Student: The target is a bacterial cupin type-2 domain-containing protein: MPNRPSAVATVQEDNDRVRVTEHRFASGAETTPHVHQWDYVVVPQTDGELLIIEPDGNEVRARLTRGQSYYRQAGVNHNVINVGGGELVFIEVEMKAHPIADKM

The starting minibinder is: SILLREARRLAREISRALAEMRNERLREGFQQAMANLFFEAERAIREGDTERAIRLIDVLQELLEVAASIVEAERRRRAERERGGGSSQ

Predicted starting complex, target first:
Amino acid sequence: MPNRPSAVATVQEDNDRVRVTEHRFASGAETTPHVHQWDYVVVPQTDGELLIIEPDGNEVRARLTRGQSYYRQAGVNHNVINVGGGELVFIEVEMKAHPIADKM
Amino acid sequence: SILLREARRLAREISRALAEMRNERLREGFQQAMANLFFEAERAIREGDTERAIRLIDVLQELLEVAASIVEAERRRRAERERGGGSSQ
């Protein structure tokens, strides 16, 4: 009976080229399963601990580190959960010129 | 190599664009992402993975365009606030 709160998404920019969204997770909050439509950069605003659930049920633990931003290719499909004890925040910068490559 | 020269050029251009970005946390995040992408591109070149190197250089190019787009949006919002949100010349 999972009853996790949802992460709060706040869009800061959205134009033809980029979407910038702040994702704020209370402890235990989740994004729910989703597919990234464009390449993106993650900009951590806090440290934190994530549980990432993939479509096949695999669980991956990851550490979010303030000051360690990273790039991910479009097509990532997962649910992201804050499994740390405090609030976790990151900004996602989506690059609309780079959609999922196998779309053609 | 030609690919490494292009990656280095893009890193410098991104750095110049980010110097104009007012959002400090986002600017720092872009700098870190650029450094990581450059490191991965350099590694791909060294390992002979040309397809990955070209893909990463394309990502660096788009990072530059995205950074510039954000800077332009920041400038537009500031100009509008200074003129009371009305039209400007």
């Amino acid at each position: 009976m999972p009853n996790r709160p949802s992460a709060v998404a706040t869009v800061q920019e959205d134009n033809d080229r980029v979407r910038v969204t702040e994702h704020r997770f209370a402890s235990g909050a989740e994004t729910t399963p989703h597919v990234h439509q464009w390449d993106y950069v993650v900009v951590p605003q806090t440290d934190g601990e994530l549980l990432i659930i993939e479509p096949d049920g695999n669980e991956v633990r990851a550490r979010l580190t303030r000051g360690q931003s990273y790039y991910r290719q479009a097509g990532v499909n997962h649910n992201v959960i804050n499994v740390g004890g405090g609030e976790l925040v990151f900004i996602e910068v989506e690059m609309k010129a780079h959609p999922i490559a196998d779309k053609m | 190599s030609i690919l490494l020269r292009e990656a280095r050029r893009l890193a410098r251009e991104i750095s110049r664009a980010l110097a104009e970005m007012r959002n400090e946390r986002l600017r720092e995040g872009f700098q870190q992402a650029m450094a990581n992408l450059f490191f991965e591109a350099e590694r791909a070149i060294r390992e002979g993975d040309t397809e990955r190197a070209i893909r990463l250089i394309d990502v660096l190019q788009e990072l530059l365009e995205v950074a510039a787009s954000i800077v332009e949006a920041e400038r537009r919002r500031r100009a509008e606030r200074e003129r009371g949100g009305g039209s400007s010349q």

Tutor: All structures and binding effects discussed here are predicted, not measured.

Student: With the starting design as the reference, what does E62K+L63D do?

Tutor: It ranks far lower, with no reliable binding pose. On binder helix 3, Glu62 forms a salt bridge with target Arg17, which lysine would probably repel. Aspartate at 63 puts a charge where leucine grazes the target's nonpolar Val41 and Met95.

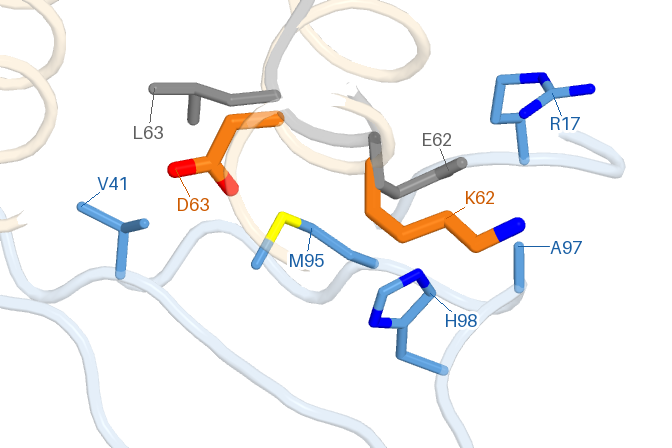
E62K+L63D overlaid on the reference pose, with old side chains gray, new ones orange, and target residues including Arg17, Val41 and Met95 blue. Throughout, dashed lines are the polar contacts of just the one model drawn; the text counts only contacts that most of the models share.

Student: What about Q32A+A33Q+V59E?

Tutor: Predicted binding is much weaker, and the placement is uncertain. The binder's Gln32, Ala33 and Val59 rest against target Ser69, Val41 and Tyr71, respectively. The mutations shorten the first and put larger, polar groups at two nonpolar contacts, plausibly a poor match.

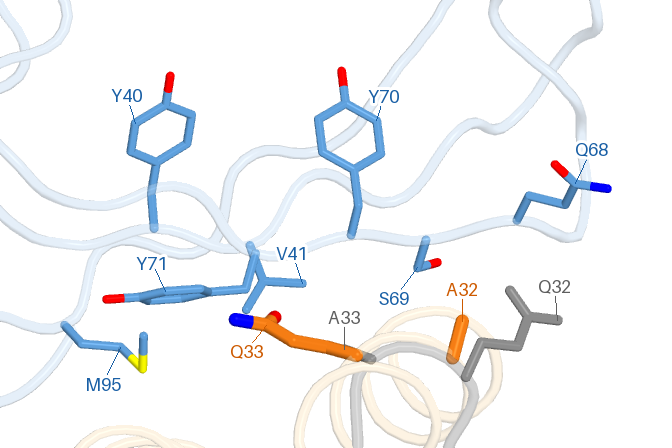
A33Q+Q32A overlaid on the reference pose, near target Val41 and Ser69.

Student: And L26A+E62I+E65Y?

Tutor: The predicted effect is strongly negative. No dependable pose emerges, but the binder gives up Glu62's charge pairing with target Arg17, along with Glu65's acid beside it. Alanine also trims binder Leu26, on helix 2, at the edge of a hydrophobic target patch.

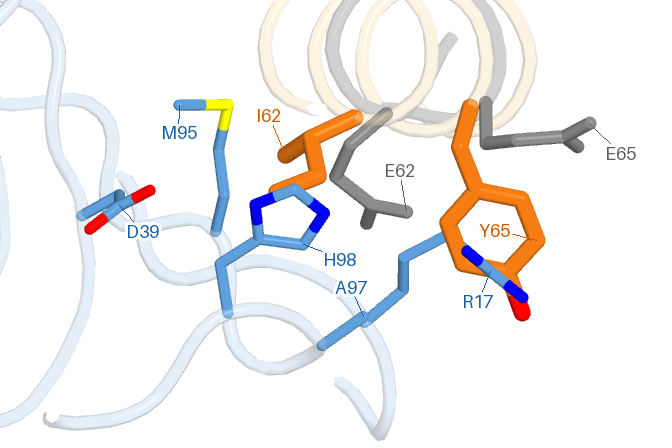
E62I+E65Y overlaid on the reference pose, near target Arg17 and Met95.

Student: How does Q32M+D58T fare?

Tutor: This design ranks far lower and cannot be placed reliably. In the reference, Gln32 lies against target Ser69 and Asp58 only brushes target His98. Such modest contacts do not explain so large a drop.

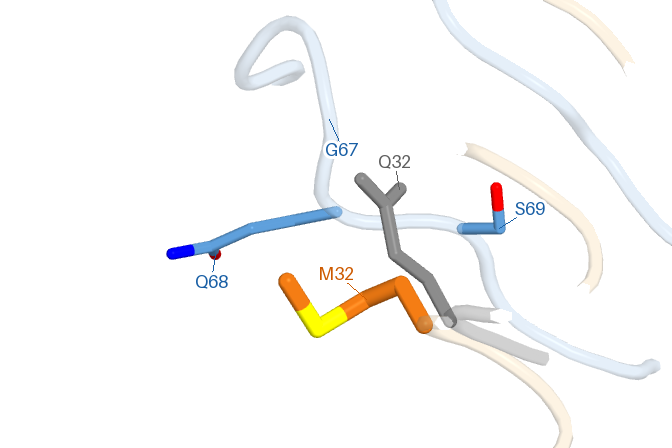
Q32M beside target Gly67, Gln68 and Ser69.

Student: What happens with R25F+F30K?

Tutor: It is predicted to weaken binding greatly, leaving the pose unresolved. On binder helix 2, Arg25 hydrogen-bonds to target Gln45, including its backbone, which a phenylalanine side chain cannot do. Lysine at 30 replaces a ring lying on target Val93, and burying a charge there is probably costly.

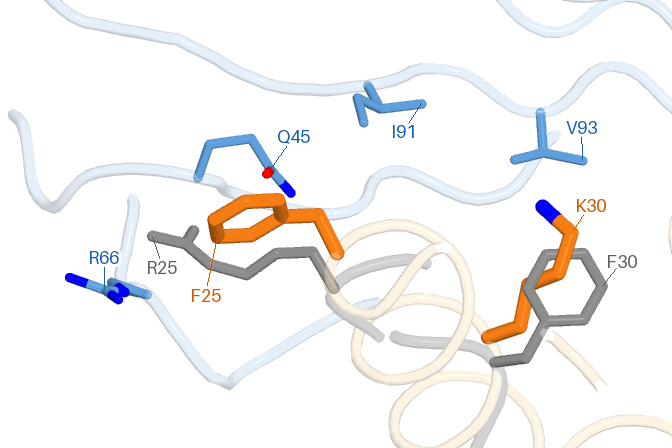
R25F+F30K overlaid on the reference pose, near target Gln45 and Val93.

Student: And R25K+I70T?

Tutor: Expect a much weaker binder, with no clear pose. Lysine keeps Arg25's charge but may not reproduce its hydrogen bonds to target Gln45. Threonine offers less nonpolar surface than binder Ile70, which covers target Val18 and Val20. Either could be responsible.

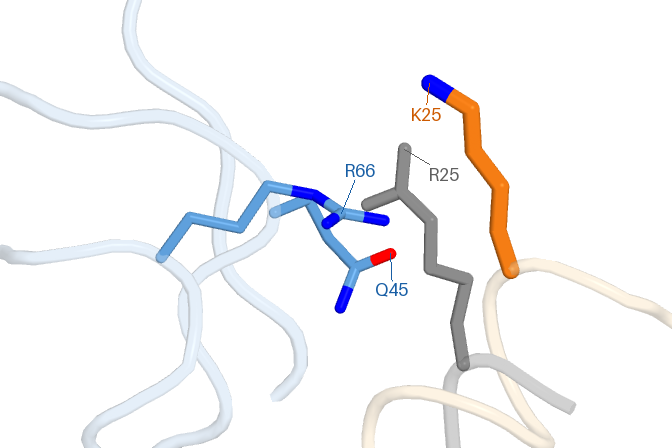
R25K beside target Gln45 and Arg66.

Student: What does Q32R+E65A+S69A do?

Tutor: Predicted binding is far weaker, and the new contacts are uncertain. The alanines remove binder Ser69's hydroxyl, which hydrogen-bonds to target Asn15, and shorten the side chain lying along target Arg17. Arginine adds bulk and charge beside the target's own Ser69.

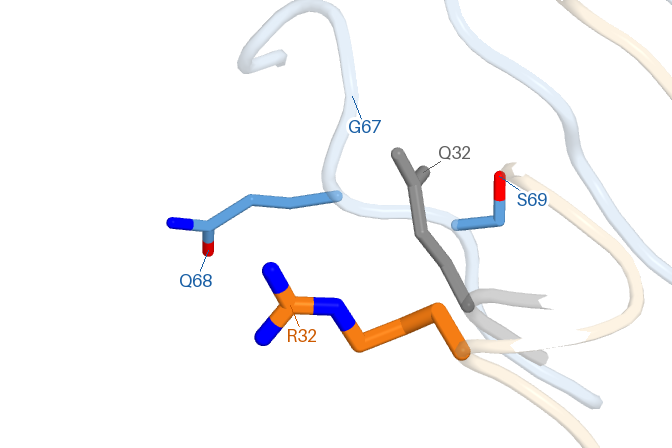
Q32R beside target Gly67, Gln68 and Ser69.

Student: How about L26N+E62D?

Tutor: It ranks far lower, without a trustworthy pose. Aspartate keeps binder Glu62's charge but may fall short of target Arg17. Asparagine brings a polar amide near the target's Val43 and Ile91, which probably suit leucine better.

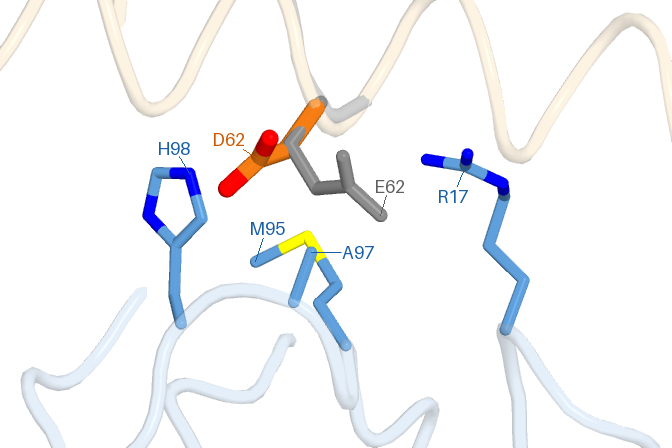
E62D overlaid on the reference pose, near target Arg17 and Met95.

Student: What comes of R25Y+E65F?

Tutor: The predicted effect is negative. Binder Tyr25 still touches target Gln45 and hydrogen-bonds to target Arg66, but the hydrogen bonds to Gln45 disappear. Binder Phe65 lies against target Arg17, as glutamate does. Elsewhere, binder Leu26 gains packing while Ile70 loses target Val18. The losses may outweigh the gains.

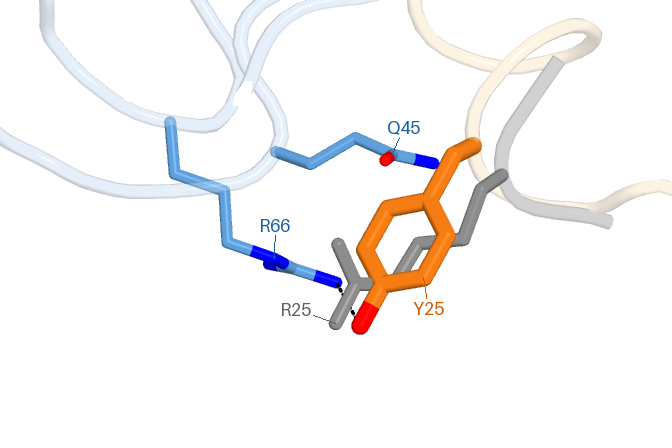
R25Y beside target Gln45 and Arg66.

Student: And F30V+R55V?

Tutor: This is expected to be a weaker binder. Neither valine keeps a consistent contact. Binder Phe30 reaches target Val93, whereas Arg55 only skims target Tyr71 and Gln73, so losing the ring seems the likelier cause, though the pair does not isolate it.

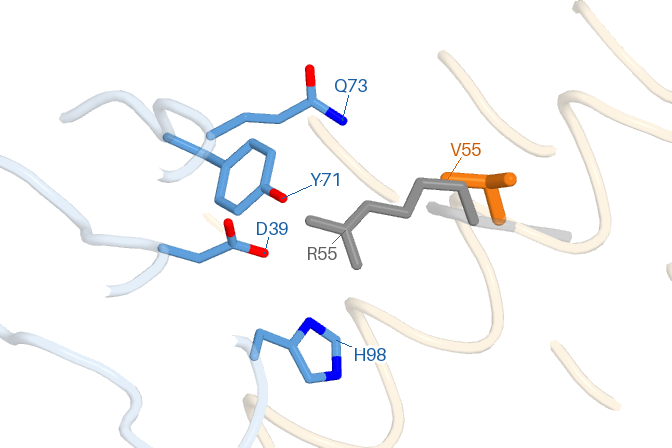
R55V near target Tyr71 and Gln73.

Student: What about R25Y+R77L?

Tutor: It ranks far lower, with no settled placement. Leucine cannot form binder Arg77's salt bridge to target Glu13. The other Tyr25 design falls less, which suggests this bridge matters, although that design also carries E65F.

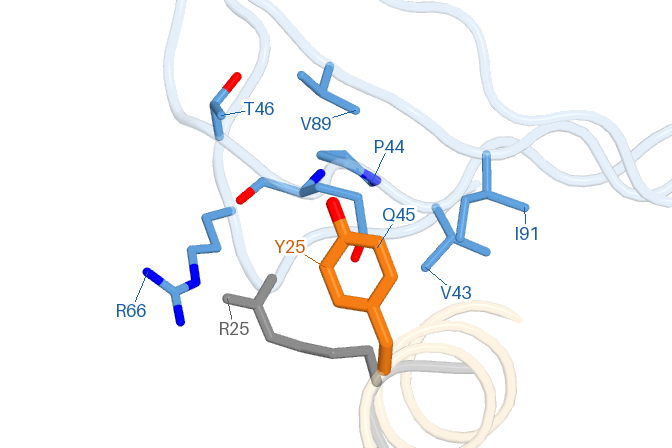
R25Y overlaid on the reference pose, near target Gln45, Arg66 and Ile91.

Student: How does A33V+V66A+A68E fare?

Tutor: It is predicted to strengthen binding and becomes the reference. Binder Val33 meets target Ser69 and Tyr70, where alanine touches Val41. The smaller binder Ala66 keeps target Met95 but loses Val18, and binder Glu68 has no consistent partner.

Elsewhere, binder Leu26 gains target Ile91, while binder Asn36 and Leu37 lose their contacts with target Ser69 and Tyr71. Binder Glu62 loses its bridge to target Arg17 and sits near target Asp39, a like charge. Valine may fill its site better, but these mixed changes do not clearly explain the gain.

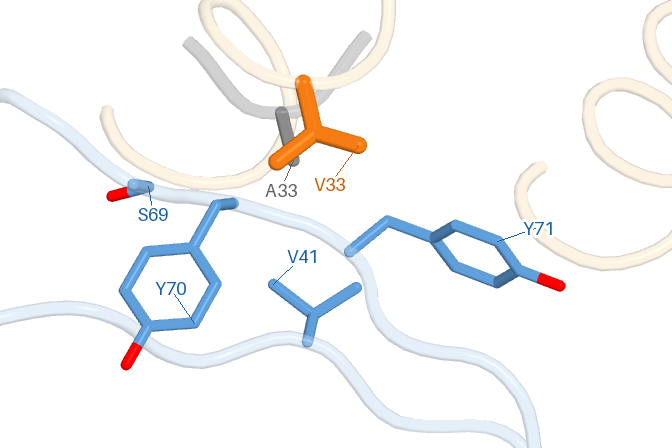
A33V among target Val41, Ser69, Tyr70 and Tyr71.

Student: On that new reference, what does R25K+F30H do?

Tutor: Predicted binding is much weaker, with the pose in doubt. Binder Arg25 hydrogen-bonds to target Gln45 and touches Ile91, while binder Phe30 covers target Val93. Lysine lacks arginine's broad hydrogen-bonding group and histidine is more polar than phenylalanine, so both may be poor substitutes.

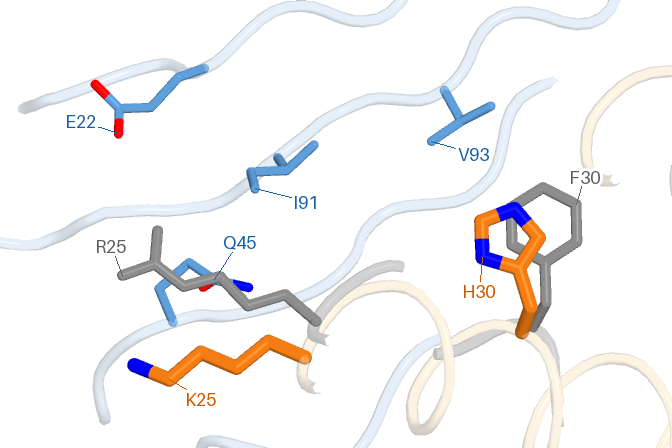
R25K+F30H near target Gln45, Ile91 and Val93.

Student: And R25H+E65L+A66I?

Tutor: It ranks about the same, so the reference stays. Binder His25 touches target Gln45 without the hydrogen bond. Binder Leu65 meets target Arg17, and Ile66 adds target Arg17 and Val18 to its Met95 contact. Binder Glu62 also leaves target Asp39 and regains its salt bridge. Gains and losses may cancel.

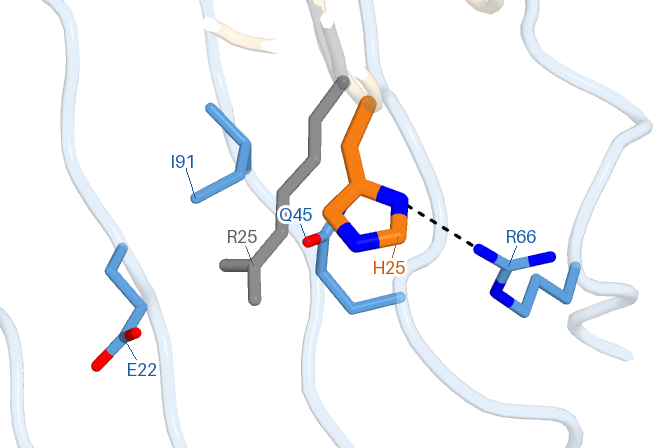
R25H near target Gln45, Arg66 and Ile91.

Student: What happens with R25Q+L26F+V33M?

Tutor: The predicted effect is strongly negative. Binder Gln25 loses arginine's hydrogen bond to target Gln45 and its contact with Ile91. Yet binder Phe26 adds target Val20, and Met33 adds target Val41 and Tyr71. Touching more residues need not mean fitting better, and the contacts leave the size of this drop unexplained.

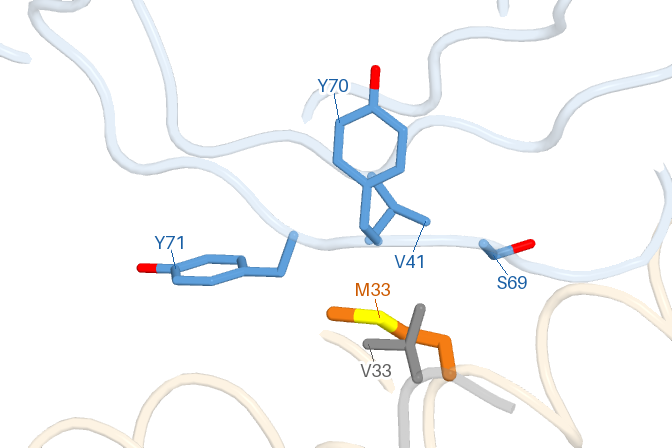
V33M among target Val41, Ser69, Tyr70 and Tyr71.

Student: How about Q32N+A73L+R77L?

Tutor: That design ranks far lower. Binder Asn32 gains a hydrogen bond to target Ser69's backbone, and binder Leu73 touches target Glu13 as alanine does. However, position 77 loses its salt bridge to Glu13, and binder Ile70 loses target Val20. Both designs containing R77L fall steeply, which points to the bridge without proving it.

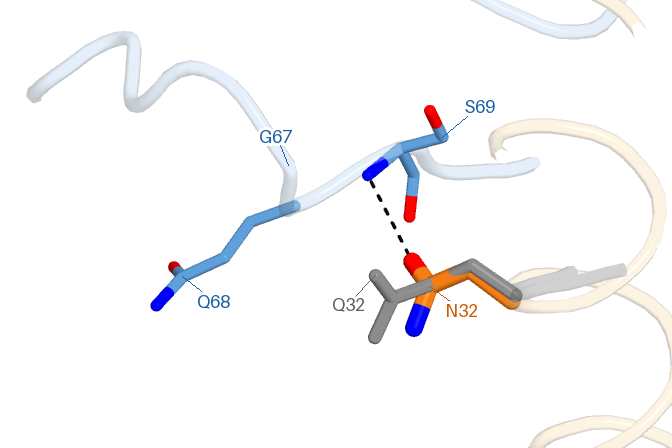
Q32N beside target Gly67, Gln68 and Ser69.

Student: What does E62Q+S69G do?

Tutor: Predicted binding is stronger, making this the reference. Binder Gln62 hydrogen-bonds to target Asp39 and stays against Met95, probably relieving repulsion between two acids. Binder Gly69 gives up serine's packing with target Arg17 and Val18 but hydrogen-bonds to Asn15 through its own backbone. Binder Glu68 now forms a salt bridge with target Arg17, while binder Leu26 and Ile70 gain target Val43 and Val18, respectively. Neither mutation can be credited alone.

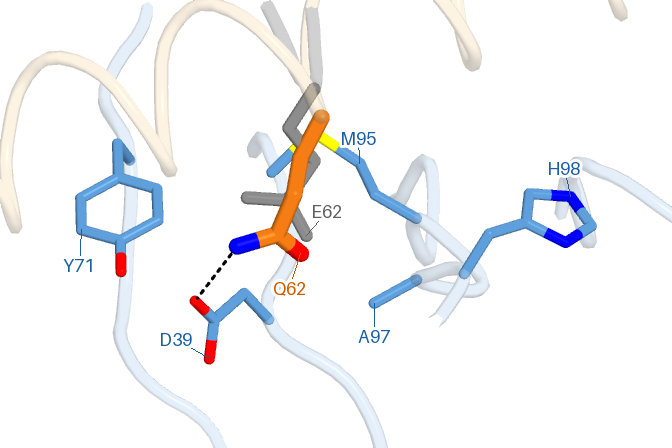
E62Q near target Asp39, Met95 and His98.

Student: Which design is best overall?

Tutor: The one carrying A33V+E62Q+V66A+A68E+S69G, which ranks far higher than the start and has a confidently predicted interface: SILLREARRLAREISRALAEMRNERLREGFQQVMANLFFEAERAIREGDTERAIRLIDVLQQLLEAAEGIVEAERRRRAERERGGGSSQ

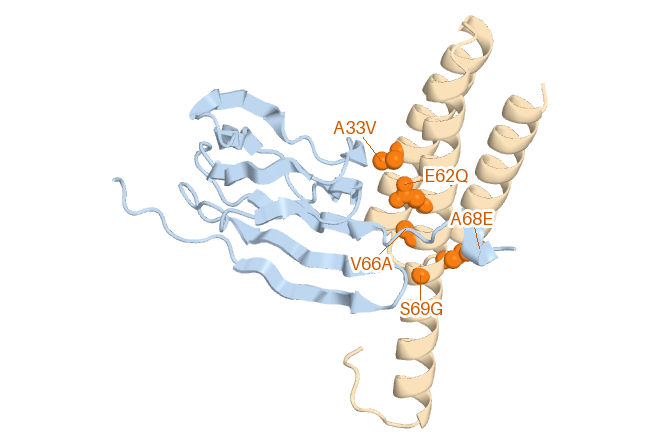
The final complex, with the target pale blue, the binder pale orange, and side chains that differ from the start as orange spheres.

Student: So what does this target want from a binder?

Tutor: The predictions favor a nonpolar face against the target's strands. On binder helix 2, Leu26 meets target Val43 and Ile91, Phe30's ring covers target Val41 and Val93, and a compact Val33 sits by target Val41, Ser69 and Tyr70. On helix 3, Val59, Ala66 and Ile70 meet target Tyr71, Met95 and Val18, respectively.

Around that face, they favor matched polar groups: binder Arg25 against target Gln45, a neutral amide at 62 for target Asp39, glutamates at 68 and 72 for target Arg17, and arginines at 76 and 77 for target Glu13. Glycine suffices at binder position 69, where the backbone reaches target Asn15.

They disfavor designs that put polar or charged groups on the nonpolar face, shrink Phe30 or remove Arg77, and no design replacing Arg25 ranks higher. Because every design combines mutations, these preferences for individual positions remain inferences.